# Editing a minibinder against a DUF1398 domain-containing protein

A lone tryptophan sits on a strand in the binding site of this target, a DUF1398 domain-containing protein from Sphingobacterium. The binder meets the site with two helices, the second making most of the contacts. All structures and binding changes here are computational predictions, not observations.

Target sequence: MFSIKQIEEAHSRVSTGADFPRYIAEIRNLGVTSFKFNVSDGKEIYFGENSYEAVSEPKYDPIKIQSEVNFPTFTKELIDHQQGKTDFPHFIKICAENGVNNWIVDLEKMVCTYFDSHGNKILQEPLG

Starting binder: SIEEELEELEREAEETWARLEEMARRYAEEELRRIGLSREEAEKLYQHILLNLLFAAFIYFNRLKRLIENQ

Structure prediction before any mutation:
Amino acid sequence: MFSIKQIEEAHSRVSTGADFPRYIAEIRNLGVTSFKFNVSDGKEIYFGENSYEAVSEPKYDPIKIQSEVNFPTFTKELIDHQQGKTDFPHFIKICAENGVNNWIVDLEKMVCTYFDSHGNKILQEPLG
Amino acid sequence: SIEEELEELEREAEETWARLEEMARRYAEEELRRIGLSREEAEKLYQHILLNLLFAAFIYFNRLKRLIENQ
């Protein structure tokens, strides 16, 4: 079963977006089937077969997630962020302020799904 | 042409990778100075920020590539 240490080792080998497909293949070969990013504290959970989980440490002190989703504001920021116009801490702040609780990357289906704090899907995008 | 569009997209992606690396490095260096991170802690912060920035941009560039290829 994979560990957070093995995943962090794979992180260290990524320096450009051209490395990202290899990174995905590496963690799939470790047994990762999906992973979740938690907006409130930056914790990541990597899921495997048979309900296996590996959980990272929180990355920052918890921030409040708004209960209501502001879809126009979130989607505008998401587009800007994906274009490299805003840094990651800013993206996290806007996510929290506008109701995005977490996202899950499904490596079997190759989709990313964003969720509110009630477990409802906000948006789903294909990875590639 | 499709070839010209894909070449331009690749140039945009390379420029973006460089910008994201700089953003992640700058942020980690600022936090190193602000709260006194060790070099090891700053490197881990850099890698964390960079990976998440690259993830977002990867989605964007793959979406555009698919659109160009399917026109």

Each trial edits the reference, meaning the best design so far.

## Trial 1: R19Y, I49L, F58L

Are these edits expected to increase affinity?

Result: No; a large decrease is expected, and the starting design remains the reference. In it, binder R19 hydrogen-bonds to the backbone of target Q83, I49 rests on target F88, and F58 covers target F20 and P21. The variant cannot be placed reliably, so the responsible edit is unclear.

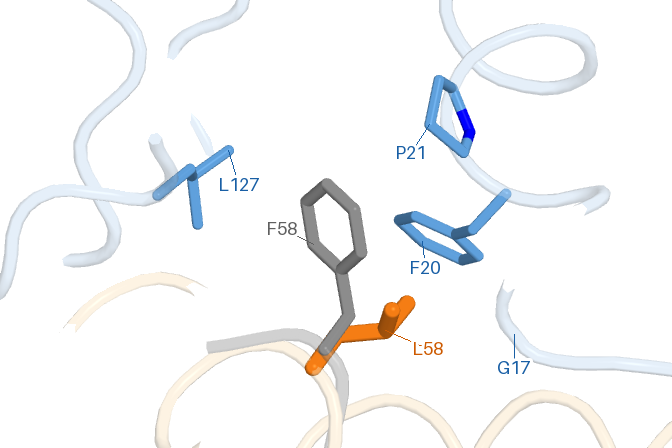
F58L overlaid on the earlier pose, with the old side chain gray, the new one orange, and target residues including F20 and P21 blue. Here and below, any dashes link polar atoms that lie close in one sampled model; a bond that most other predictions lack is treated as absent in the text.

## Trial 2: Q47E, H48F, F55L

Would you estimate that this set improves, impairs, or maintains binding?

Result: It likely improves predicted binding, and all three edits enter the reference. Binder E47 keeps target S12 and adds H11. Where histidine met only target K59, F48 also reaches target F37 and F88, plausibly a better aromatic match. The smaller L55 keeps target F20 and V105 but releases C112 and L127. No single edit can take the credit.

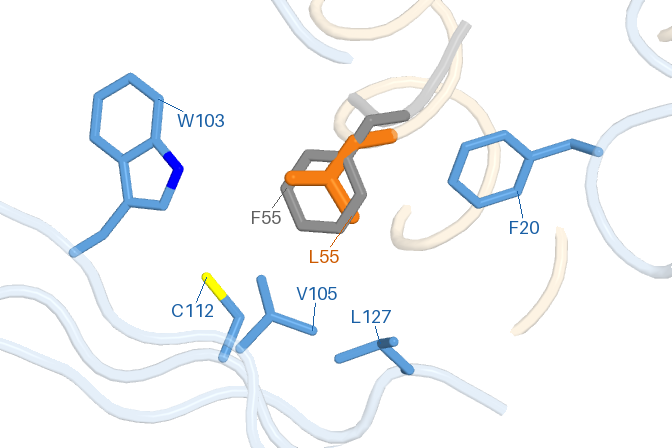
F55L beside target F20, V105, C112 and L127.

## Trial 3: F48Q, L51I, L55W

Briefly: what do these edits do to binding?

Result: They are predicted to impair it severely, leaving no dependable placement. Glutamine removes the ring against target F37 and F88, isoleucine shifts a branch point near target H11 and Y23, and tryptophan may crowd target F20 and V105.

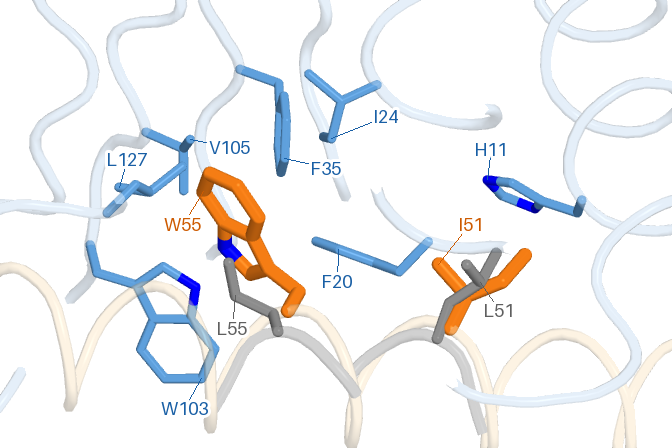
L55W and L51I overlaid on the earlier pose, near target H11, F20 and V105.

## Trial 4: E21L, L51V, A56F

Could these edits weaken the interaction?

Result: Unlikely; they are predicted to strengthen it, and all three are carried forward. Binder A56 touched only target Q82, whereas F56 also reaches target L78, H81, F91, W103 and Y114. Filling this largely aromatic pocket may outweigh the losses: V51 keeps target H11, V14 and Y23 but leaves F20, and L21 gives up a hydrogen bond to target T16.

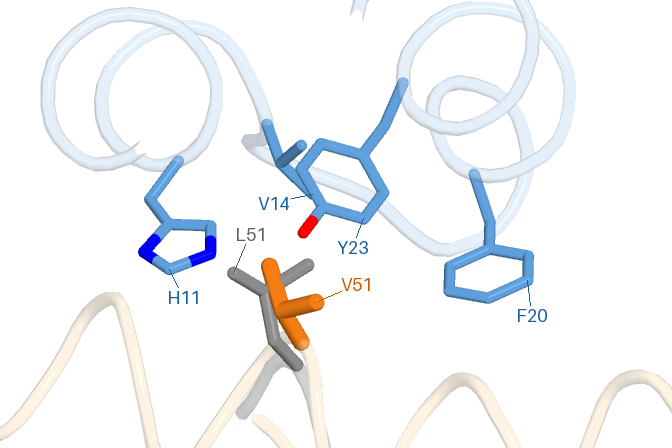
L51V among target H11, V14, F20 and Y23.

## Trial 5: N52H, F58Y, N62Q

True or false: this variant binds less tightly than the reference?

Result: False; predicted binding is roughly equal, so the reference stays. Binder H52 keeps target F88, adds F91 and W103, and hydrogen-bonds to target H81. Perhaps offsetting this, Y58 loses target P21, and Q62 loses the hydrogen bond to the backbone of target L127.

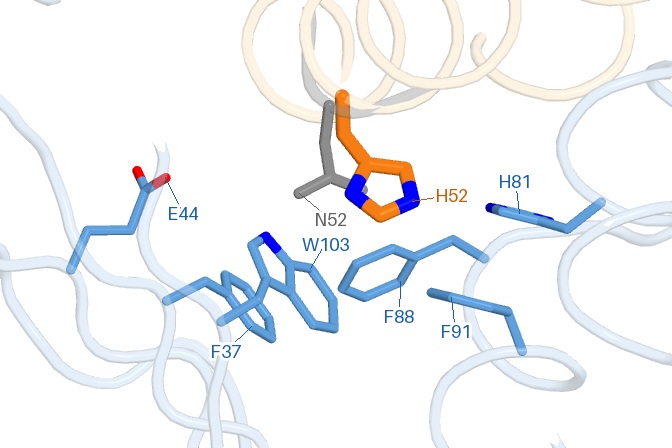
N52H beside target H81, F88, F91 and W103.

## Trial 6: K44R, L54K, F56M

How does this variant compare with the reference?

Result: It probably underperforms by a wide margin. No edited position holds a stable contact: binder 44 loses its salt bridge to target E8, 54 leaves target G17 and F20, and 56 leaves the aromatic pocket. Putting a charged lysine against a nonpolar patch is one plausible cause.

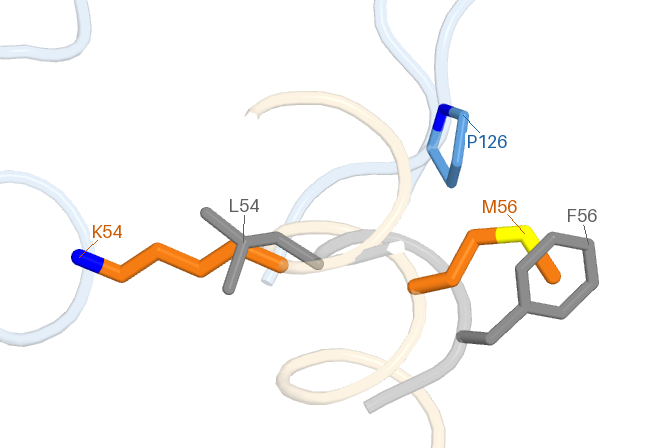
F56M and L54K with target P126, the old binder overlaid on the new pose.

## Trial 7: E47H, F48H, N52D

Is affinity expected to rise with these edits?

Result: No; little change is expected, and none is kept. Binder H47 still meets target H11 and S12, while H48 trades target F37 for H11 and hydrogen bonds to target E44 and K59. D52 leaves target F88 and forms a salt bridge with target K59, a gain that repulsion from target E44 may cancel.

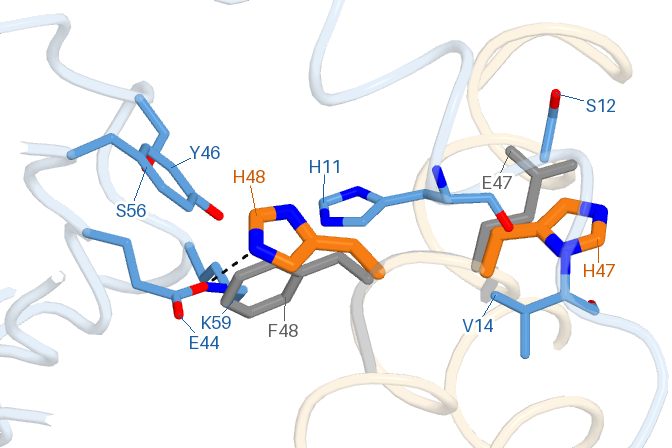
F48H and E47H near target H11, S12, E44 and K59.

## Trial 8: L20Q, V51I, A57L

Is binding likely to be improved, impaired, or maintained?

Result: Greatly impaired, the model predicts. Yet binder Q20 gains a hydrogen bond to the backbone of target T86, I51 keeps valine's partners, and L57, like alanine, only grazes the target. The binder's first helix does lose contacts with target A18, T86 and F88, but the contacts do not readily explain so large a drop.

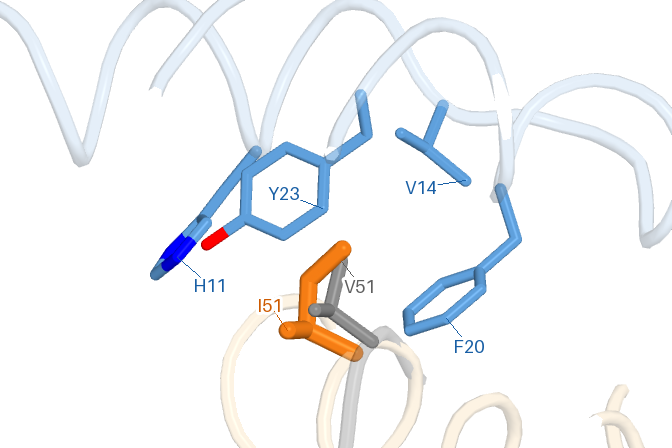
V51I among target H11, V14, F20 and Y23.

## Trial 9: L20M, L55Y, N62F

In short, what happens to binding?

Result: Predicted binding falls sharply. Binder Y55 keeps target V105 but swaps F20 for C112, possibly fitting its hydroxyl poorly on this nonpolar surface. F62 cannot make asparagine's hydrogen bond to the backbone of target L127, and M20 stays peripheral.

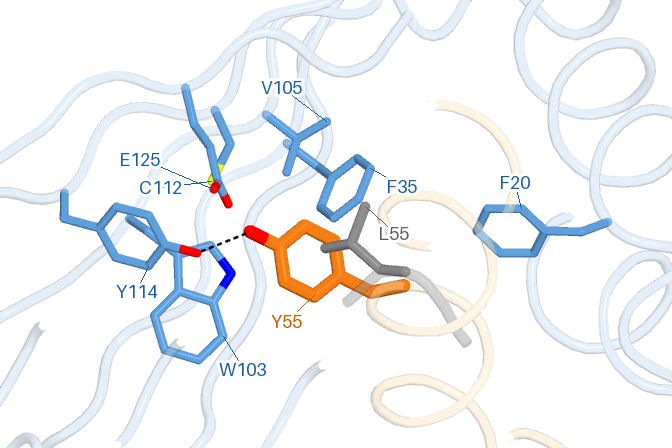
L55Y beside target F20, V105 and C112.

## Trial 10: Y27V, V51Y, I59K

Might this set weaken the interaction?

Result: Yes, substantial weakening is predicted, with no trustworthy bound arrangement. Valine removes a ring from target F88 and P89, tyrosine may overfill the space by target H11 and Y23, and lysine brings charge to nonpolar target L127, although target E125 lies nearby.

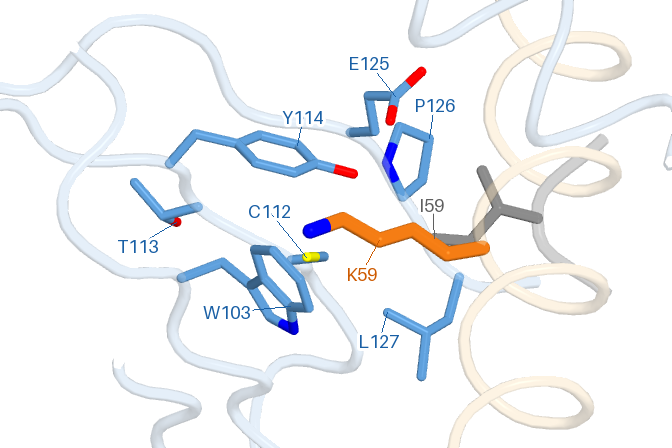
I59K overlaid on the earlier pose, near target Y114, E125 and L127.

## Trial 11: I49V, F56P, F58Y

True or false: these edits loosen binding?

Result: True; modelled binding is far weaker, and the binder's position is uncertain. Proline removes the ring from the aromatic pocket and, lacking a backbone NH, may disrupt the second helix. V49 also offers target F88 less surface, while Y58 adds a hydroxyl near target F20.

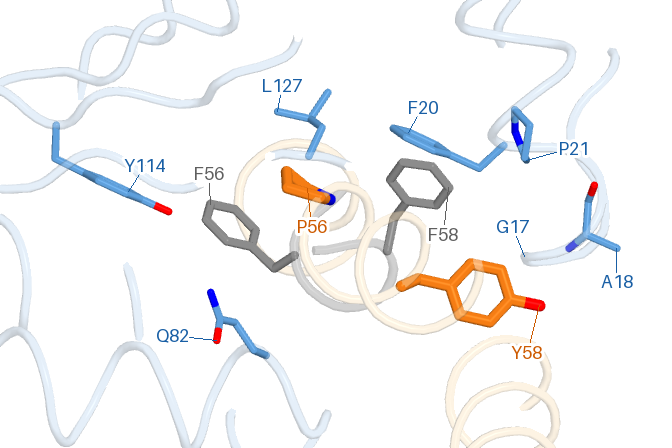
F56P and F58Y overlaid on the earlier pose, near target F20, P21 and Q82.

## Trial 12: M23Y, E47T, F56L

How would you rate this variant against the reference?

Result: It probably matches the reference, which is retained. Binder L56 loses most pocket contacts but keeps target F91 and hydrogen-bonds through its backbone to target Q82. Y23 adds a hydrogen bond to the backbone of target G84, which may compensate. T47 preserves contact with target H11 and S12.

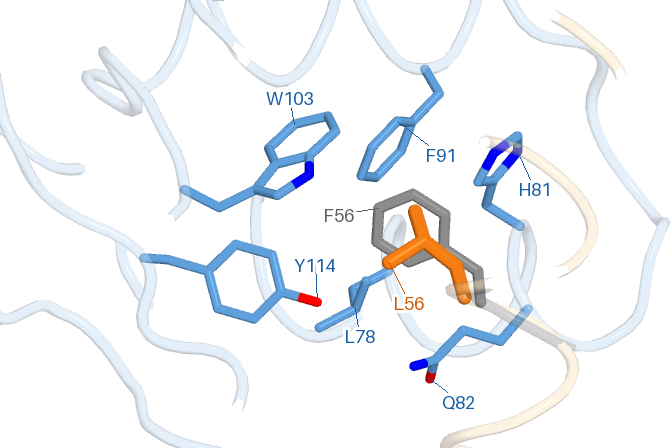
F56L among target H81, Q82, F91 and W103.

## Trial 13: L32K, F48H, N62Q

Should we expect higher affinity?

Result: No; essentially no change is expected, and the reference stands. Binder position 32 has no lasting target contact either way. H48 loses target F37 but hydrogen-bonds to target E44, while Q62 again drops the bond to target L127, suggesting that bond is dispensable.

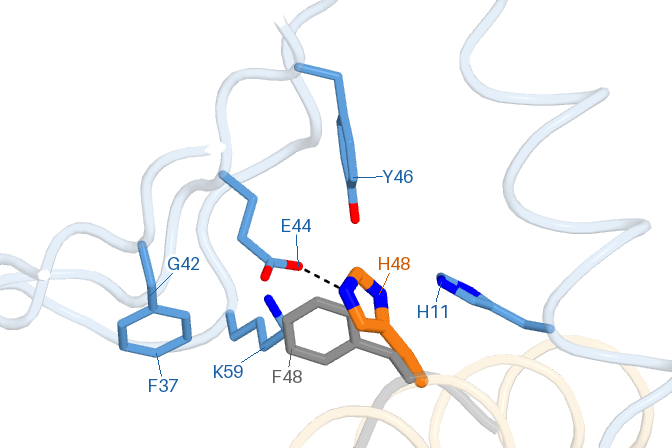
F48H near target H11, F37, E44 and K59.

## Trial 14: L21M, F48H, V51F

Does this combination improve, impair, or maintain binding?

Result: It likely impairs predicted binding. Binder F51 gains target F20 and F35 but loses V14, H48 retains only target K59, and M21, like leucine, just brushes target S15. Since F48H is tolerated in other combinations, the bulk of F51 may be shifting the helix.

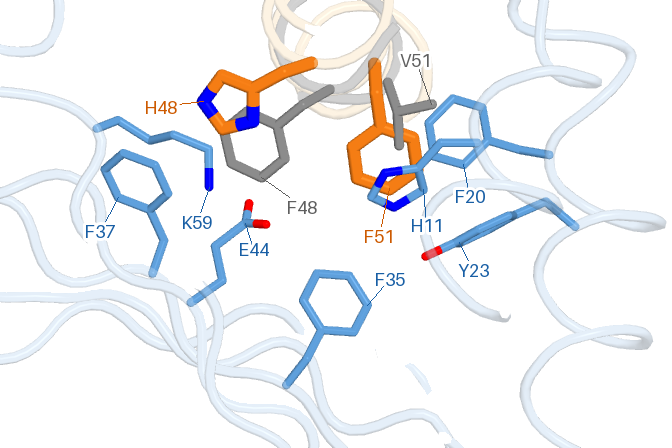
V51F and F48H near target F20, Y23, F35 and K59.

## Trial 15: F48W, F56P, F58Y

Briefly: the effect on binding?

Result: A large predicted loss, with no convincing complex. Proline may again distort the helix at the aromatic pocket, so this trial cannot tell us whether tryptophan suits target F37, E44 and K59.

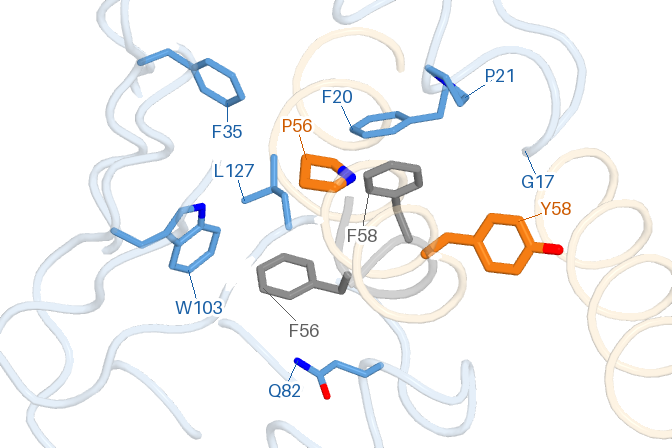
F56P and F58Y overlaid on the earlier pose, near target F20, Q82 and W103.

## Trial 16: F48H, F56P, F58Y

Could this combination weaken the interaction?

Result: Yes, it is predicted to weaken it greatly, and no reliable placement emerges. F48H and F58Y each appear in variants that match the reference, which points to proline displacing binder F56 from the pocket as the likeliest cause.

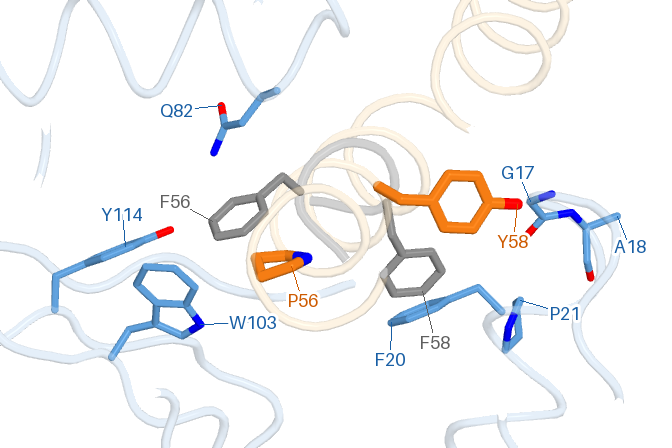
F56P and F58Y overlaid on the earlier pose, near target F20, W103 and Y114.

## What the target wants

The best design comes from trial 4. It carries E21L, Q47E, H48F, L51V, F55L and A56F, and is predicted to bind far better than the start.

Final binder: SIEEELEELEREAEETWARLLEMARRYAEEELRRIGLSREEAEKLYEFILVNLLLFAFIYFNRLKRLIENQ

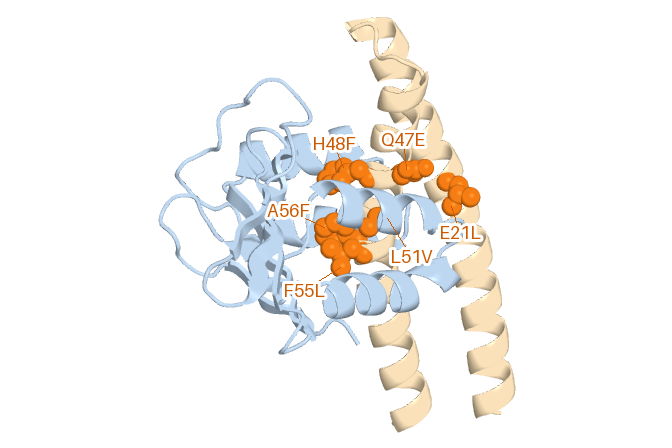
The final complex, with the target pale blue, the binder pale orange, and side chains that differ from the start as orange spheres.

The predictions favor a hydrophobic face on the binder's second helix. Phenylalanine at 56 fills the pocket around target F91 and W103, though leucine is tolerated in one combination. Valine at 51 suits target V14 and Y23, while leucines at 54 and 55 and phenylalanine at 58 surround target F20. Position 48 accepts phenylalanine or histidine beside target E44 and K59, and position 47 tolerates varied polar residues.

Around this core, binder K44 and R63 form salt bridges with target E8 and E125, respectively, and binder W17, R19, M23 and Y27 add support from the first helix.

Because edits come in groups, the warnings are inferences. The predictions disfavor proline at binder position 56, isoleucine or aromatic rings at 51, tyrosine or tryptophan at 55, and lysine at 54 or 59.